# A nanobody against a bacterial YCII-related domain-containing protein

The surface this nanobody covers is helical, formed by two separate stretches of a bacterial YCII-related domain-containing protein. It mixes hydrophobic side chains with polar and acidic ones. All structures and outcomes described here are computed predictions, and none comes from an experiment.

Target sequence: MFVISITYTKSASEIDALLTAHKQFLNEQYADGVFLMSGRKVPRSGGIIIADATDRAEVEAIIETDPFYIGGVAEYEITEFVPSMTAEALSVFRHISDRN

Starting nanobody: QWQLVESGGGLVQAGGSLRLSCTASGFTSSTYINGWYRQTAGNEREWVAFILSSGTAAYADSVKGRFTISRDNAKNTVYLQMNSLKPEDTAVYYCATVSSRGPNRWSWGQGTPVTVSS

Backbone model:
Amino acid sequence: MFVISITYTKSASEIDALLTAHKQFLNEQYADGVFLMSGRKVPRSGGIIIADATDRAEVEAIIETDPFYIGGVAEYEITEFVPSMTAEALSVFRHISDRN
Amino acid sequence: QWQLVESGGGLVQAGGSLRLSCTASGFTSSTYINGWYRQTAGNEREWVAFILSSGTAAYADSVKGRFTISRDNAKNTVYLQMNSLKPEDTAVYYCATVSSRGPNRWSWGQGTPVTVSS
């Protein structure tokens, strides 16, 4: 699974100009089941997306379709992790092979 | 299967106007983003403008107030109206479509050259 950390590099007005487009991008990925959740960082400096994608290359390809990426208003960090432990509500994502 | 055909490029004097067109077979509401990019010799391709399926448009800072992107869905055509052209706008202009789904997310035209003389 992947954590995508978005950090804004432009003004609030420049981000707001692309926000509707960005939300439509998120909704496409939710509909495909790739994005599981997303939200604004605290303090407000960007966003976080949790993705269940096949590999890093798929995540990178998806990011390149994000209006924030296309418009050059944000930077992206991708961290892959293995969800070896989860709450029961998220047990469908748990990787049992890492639990001993 | 997207095929993108650009037209409307050419030579124009500074302060002049050009209208670029990009026609694609079969794209409509399934195309997430229609965009224009440009490239000068020895440089990376630069984003110019895009328009979403919703009609929301955005522009690079270097062209804001001078360029306008629009779409005619009945003709499957995206336009870039370029006004108050400057010599630094000289580039090969590429039309692109972006899908948020599938293995081939990006489709590109062959490019149309624009030269702005002083």

Residues are numbered sequentially along each chain, not by an antibody scheme. Every replacement is in the binder, and each variant is compared with the baseline, the best design so far. The starting design has no reliably modelled position on the target.

## Phe50Asn

Phe50Asn, in CDR2, is predicted to impair binding. It trades an aromatic ring for a small amide, but neither design docks convincingly, so contacts cannot explain the loss. Phe50 stays.

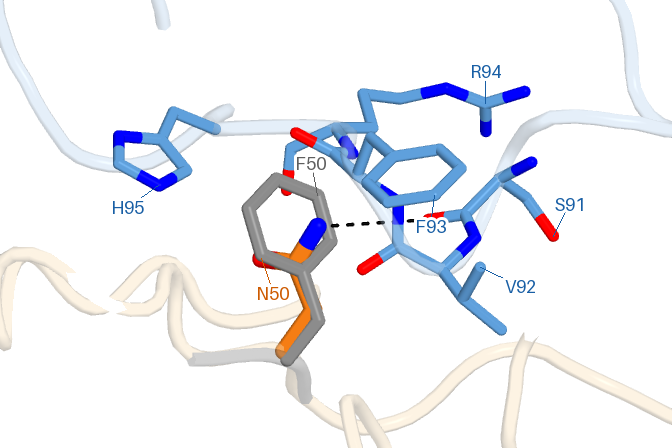
Phe50Asn, with the old binder laid onto the new pose, shows the old side chain in gray, the new in orange and target residues Ser91 to His95 in blue. Throughout, dashed lines are the polar contacts of just the one model drawn; the text counts only contacts that most of the models share.

## Arg101Asp

Reversing a CDR3 charge with Arg101Asp is expected to impair binding. A carboxylate may suit an acidic surface poorly, though there is no dependable pose to support that inference. The baseline keeps Arg101.

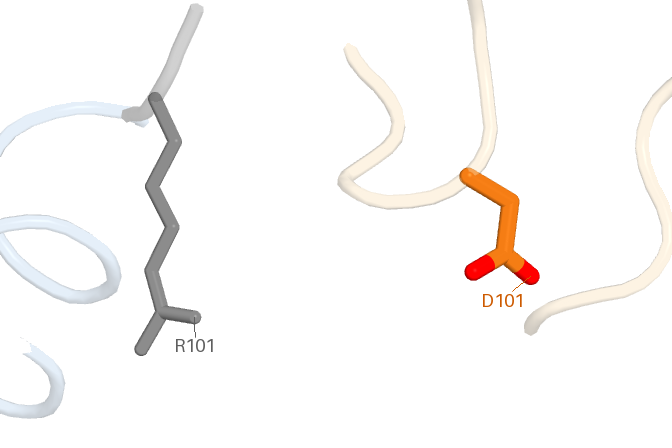
Arg101Asp, with the old binder laid onto the new pose and no target residue near enough to draw.

## Ile33Ser

Ile33Ser, in CDR1, impairs predicted binding and is dropped. Serine offers much less hydrophobic surface, but the placement is too uncertain to identify a lost contact.

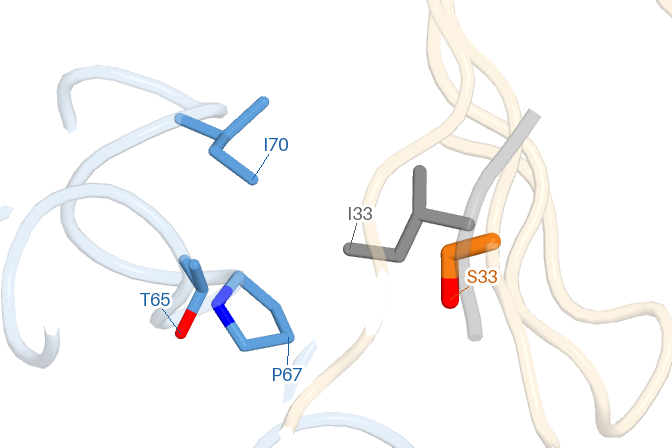
Ile33Ser beside target Thr65, Pro67 and Ile70.

## Leu52Phe

The CDR2 replacement Leu52Phe is predicted to impair binding, so leucine remains. The side chain stays hydrophobic while becoming larger and flatter; with docking unresolved, the cause is unclear.

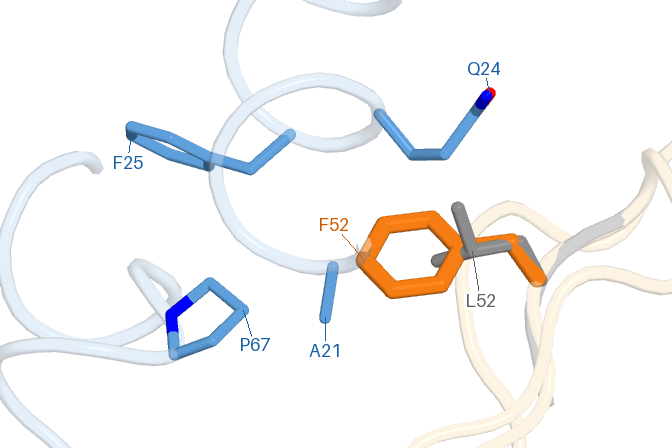
Leu52Phe near target Ala21, Gln24, Phe25 and Pro67, with the old binder laid onto the new pose.

## Arg105Phe

With Arg105Phe in CDR3, modelled binding is impaired. A nonpolar ring replaces a flexible, charged side chain, and the binder still finds no trustworthy position. The baseline is unchanged.

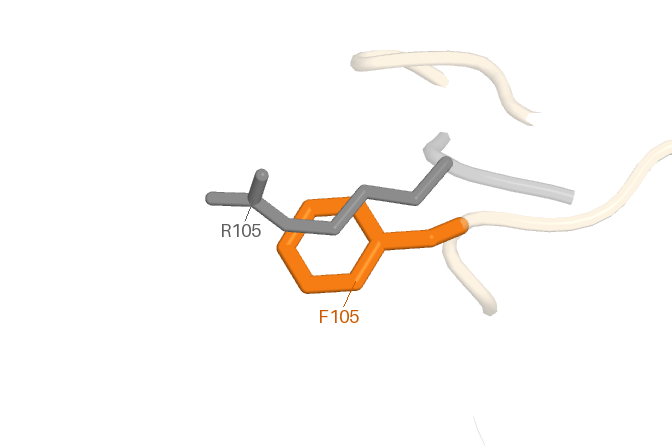
Arg105Phe, with the old binder laid onto the new pose and no target residue within drawing range.

## Tyr32Phe

Tyr32Phe is predicted to impair binding and is set aside. This CDR1 replacement removes only a hydroxyl, which suggests that the group is useful, although neither model reliably shows a partner for it.

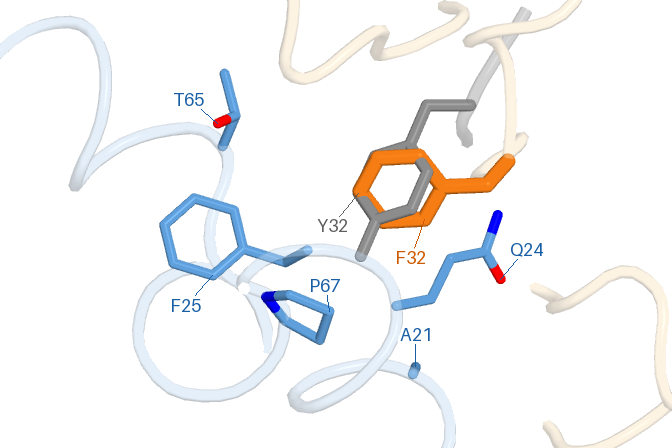
Tyr32Phe among target Ala21, Gln24, Phe25, Thr65 and Pro67.

## Ser53Arg

Ser53Arg, in CDR2, impairs computed binding, and serine is retained. The pose remains uncertain, but adding positive charge is evidently not enough in itself against this acidic surface.

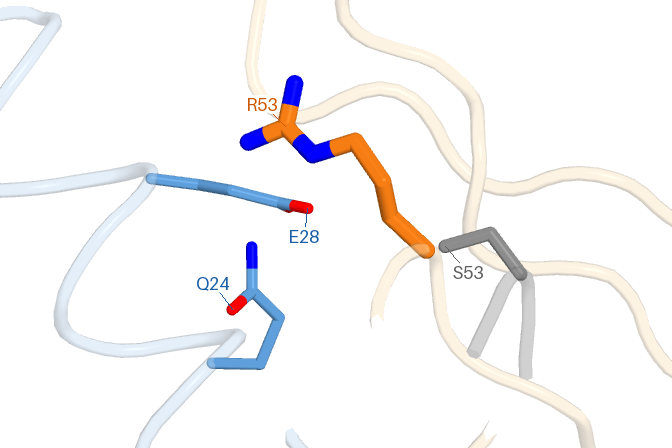
Ser53Arg with target Gln24 and Glu28.

## Ile33Tyr

Ile33Tyr is expected to impair binding and is not kept. No reliable contacts are available, but since both serine and tyrosine fare worse than isoleucine, this CDR1 position may prefer a medium-sized aliphatic side chain.

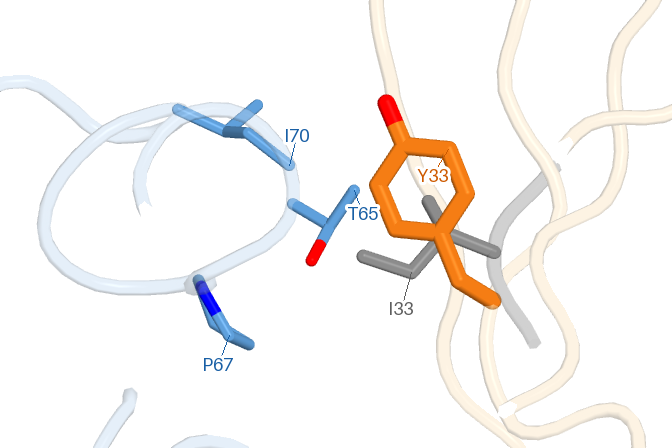
Ile33Tyr beside target Thr65, Pro67 and Ile70.

## Arg105Tyr

Arg105Tyr is predicted to improve binding and becomes the baseline. The binder now docks with confidence, with Tyr105 of CDR3 lying against target Ala61, Ile62 and Thr65. Their nonpolar groups suit a ring, yet phenylalanine does not help at this position, so the tyrosine hydroxyl probably matters too.

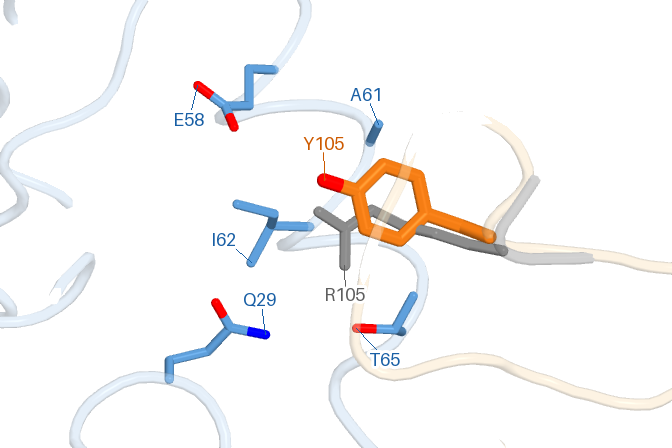
Arg105Tyr with target Gln29, Glu58, Ala61, Ile62 and Thr65.

## Tyr32His/Ser54Asn

Together, Tyr32His/Ser54Asn are predicted to impair binding severely. In the baseline, binder Tyr32 rests on target Thr65 and hydrogen-bonds to both its backbone and its side chain, while Ser54 in CDR2 hydrogen-bonds to target Gln24.

The variant loses its well-defined pose. The shorter histidine may fail to reach the same partners, but the two replacements cannot be judged separately. Neither is kept.

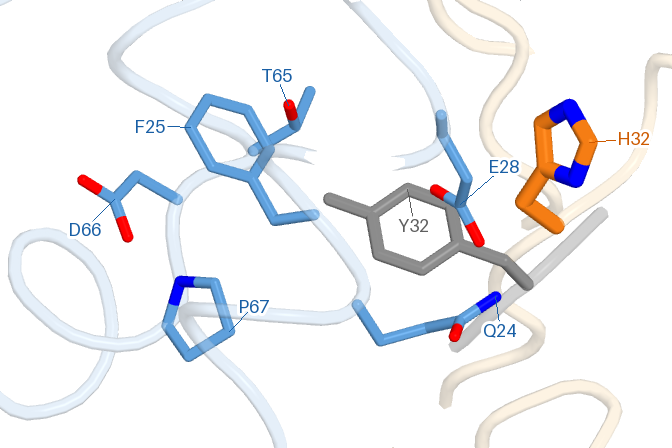
Tyr32His among target Gln24, Phe25, Glu28, Thr65, Asp66 and Pro67.

## Ile33Leu

Ile33Leu improves predicted binding and is carried forward. Isoleucine only grazes target Thr65, Pro67 and Ile70, whereas leucine settles against Ile70. The neighbouring binder Tyr32 also gains contact with target Glu28. Moving the side-chain branch farther from the backbone plausibly gives a better fit at the same size and hydrophobicity.

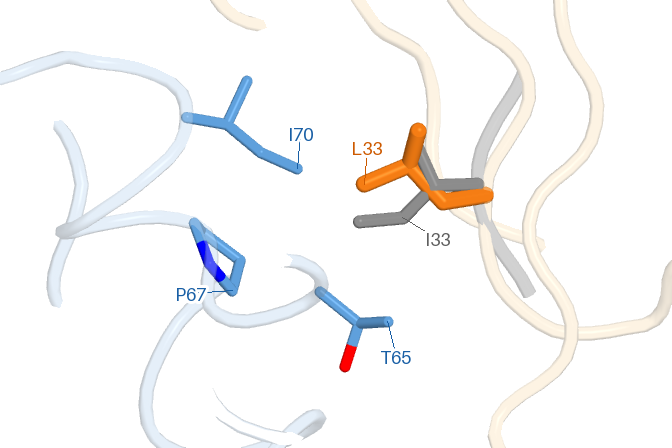
Ile33Leu beside target Thr65, Pro67 and Ile70.

## Thr56Asp/Trp106Ile

The pair Thr56Asp/Trp106Ile is expected to impair binding, and the baseline stands. In CDR2, residue 56 only brushes target Thr20 before and after. In CDR3, Trp106 lies against target Glu64 and Ile70, while the smaller isoleucine meets Glu64 and Thr65, and binder Tyr37 picks up contact with target Ile70.

That new contact may not make up for the broad tryptophan ring, or the added negative charge may be costly. This variant cannot distinguish the two.

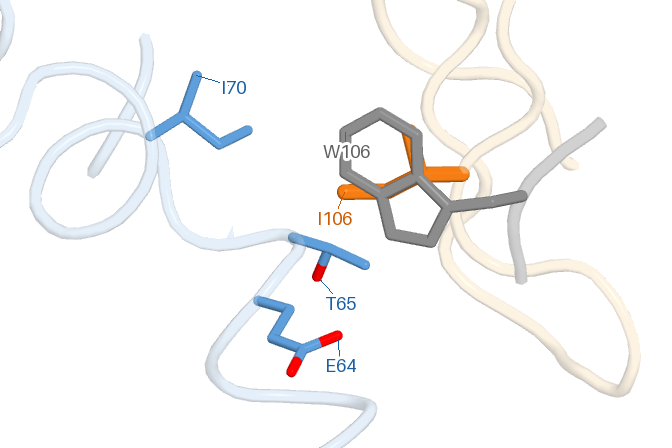
Trp106Ile with target Glu64, Thr65 and Ile70.

## Tyr105Phe

Tyr105Phe is predicted to impair binding sharply, so tyrosine stays. Both rings contact target Ala61, Ile62 and Thr65, and the contacts therefore do not explain the loss. As with Arg105Phe, the result suggests that this CDR3 position benefits from a polar tip.

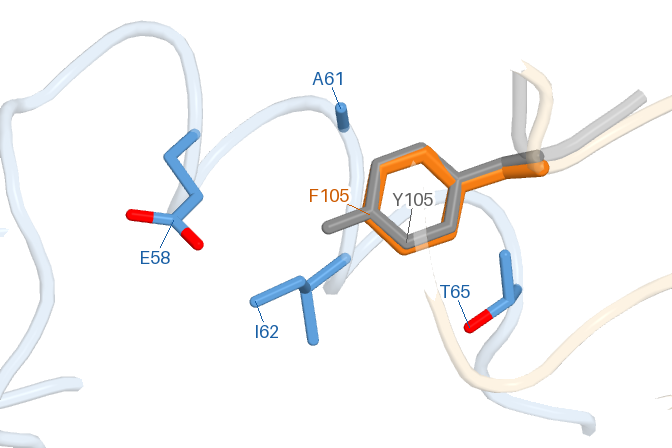
Tyr105Phe with target Glu58, Ala61, Ile62 and Thr65.

## Tyr32Leu

Modelled binding is greatly impaired by Tyr32Leu, which is discarded. The CDR1 tyrosine lies against target Phe25, Glu28 and Thr65 and hydrogen-bonds to the Thr65 backbone. Leucine contacts target Gln24, Phe25 and Thr65, but its side chain cannot form that bond. Together with Tyr32Phe, this suggests that hydrophobic contact alone is insufficient here.

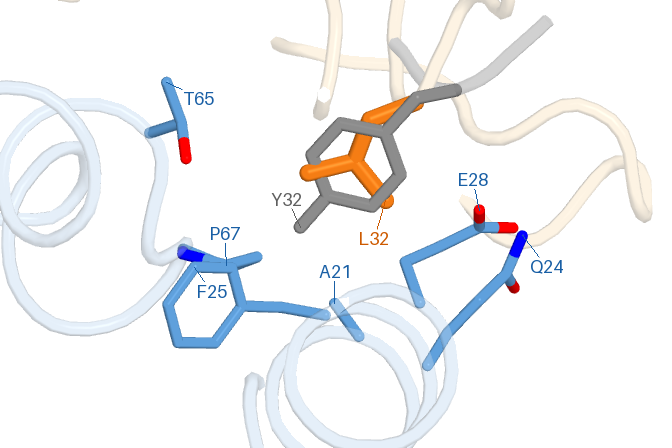
Tyr32Leu among target Ala21, Gln24, Phe25, Glu28, Thr65 and Pro67.

## Arg101Gly

Arg101Gly strongly impairs predicted binding. In the baseline, Arg101 of CDR3 rests against target Asp32 and forms a salt bridge with it; with glycine, the binder can no longer be placed reliably. Loss of the charge pair is a likely cause, consistent with Arg101Asp, and glycine may also loosen the loop. Arginine is retained.

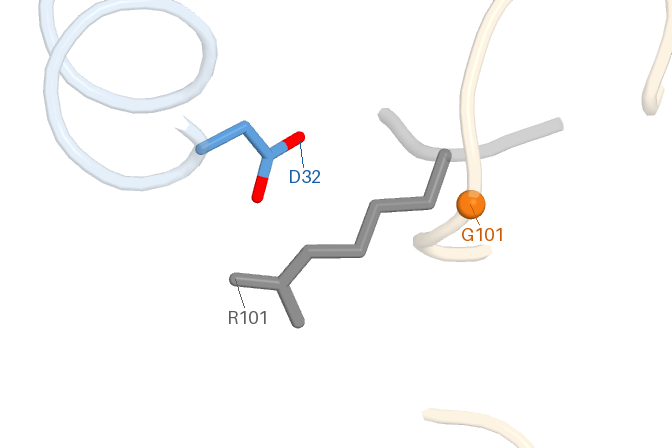
Arg101Gly near target Asp32, with the variant laid onto the earlier design's pose.

## Tyr32Gln/Phe50Ile

Tyr32Gln/Phe50Ile is expected to impair binding by a wide margin and is not adopted. In the baseline, Tyr32 contacts target Phe25, Glu28 and Thr65 and makes its backbone hydrogen bond, while Phe50 covers a hydrophobic patch of target Leu18, Ala21, Pro67 and Ile70.

Without the two rings, docking becomes uncertain. Each spans both stretches of the target surface, which smaller side chains may do poorly, but their shares of the loss are unknown.

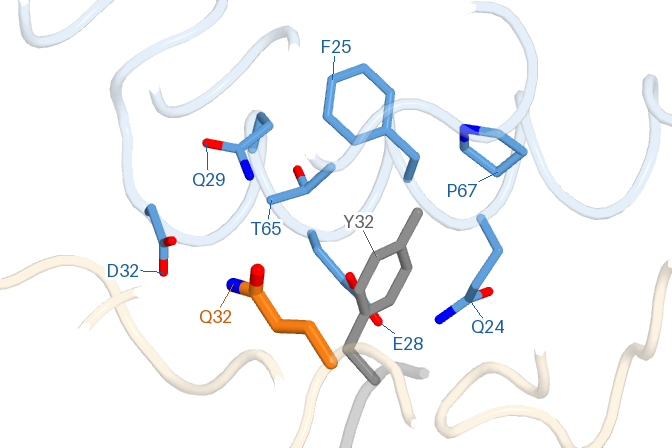
Tyr32Gln among target Gln24, Phe25, Glu28, Gln29, Asp32, Thr65 and Pro67.

## Thr56His/Tyr105Arg

Thr56His/Tyr105Arg is predicted to improve binding, and both replacements are kept. Where threonine only skims target Thr20, His56 sits against Thr20 and Ala21. Arg105 gives up the tyrosine's contact with target Ala61, retains Ile62 and Thr65, and adds a salt bridge to Glu58.

The histidine ring offers more surface, and arginine combines a nonpolar stem with a charged tip, so either could contribute. Arginine is also the starting residue, which tyrosine outperforms in the starting background. Its value may depend on the rest of the interface, or His56 may be offsetting a cost.

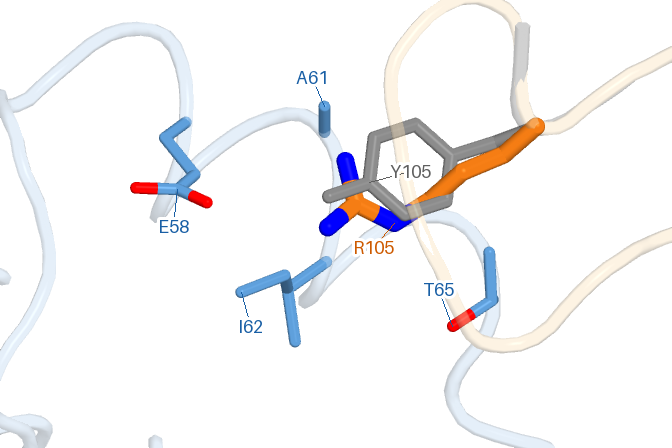
Tyr105Arg with target Glu58, Ala61, Ile62 and Thr65.

## The resulting design: Ile33Leu/Thr56His

This last variant is the best overall. With position 105 back to arginine, it differs from the start only by Ile33Leu/Thr56His, yet it is predicted to bind far better and has a confidently modelled interface.

Final nanobody: QWQLVESGGGLVQAGGSLRLSCTASGFTSSTYLNGWYRQTAGNEREWVAFILSSGHAAYADSVKGRFTISRDNAKNTVYLQMNSLKPEDTAVYYCATVSSRGPNRWSWGQGTPVTVSS

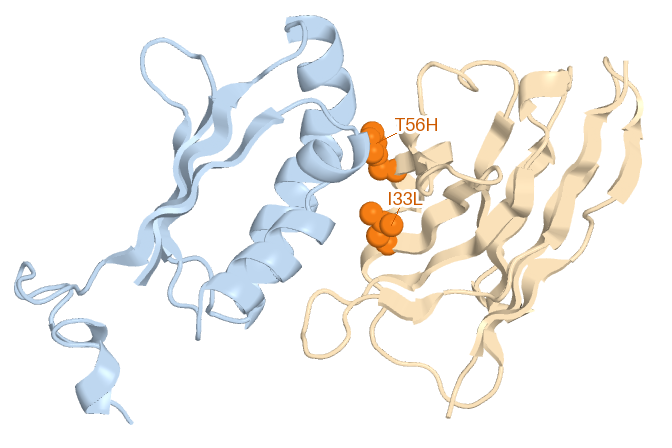
The whole final complex, with the target in pale blue, the binder in pale orange and the side chains changed by Ile33Leu/Thr56His as orange spheres.

## What this target wants from a binder

The predictions favor aromatic side chains that span the two helical stretches. Binder position 32 is best served by tyrosine, with its ring against target Gln24, Phe25, Glu28 and Thr65 and a hydrogen bond to the Thr65 backbone. Binder Phe50 covers target Leu18, Ala21, Pro67 and Ile70.

Hydrophobic contacts surround these rings. Framework Trp47 meets target Ile70 and Gly71, binder Trp106 meets target Thr65 and Ile70, and binder Leu52 meets target Ala21 and Gln24. Leucine is the preferred residue of those tried at binder position 33. Histidine at 56 adds contact with target Thr20 and Ala21, although it is never tested alone.

Toward the acidic residues, the predictions favor polar or positive groups in CDR3: Ser100 at target Glu28, Arg101 at target Asp32, and at 105 a side chain with a nonpolar body and a polar end, either tyrosine or arginine. Framework Asp61 lies near the like-charged target Glu14, a possible repulsion that remains untested.

The models disfavor removing the hydroxyl at binder position 32 or the positive charge at 101, and placing phenylalanine at 52 or 105, asparagine at 50, arginine at 53, or serine or tyrosine at 33. Shrinking Trp106 also warrants caution, though that evidence comes only from a paired replacement.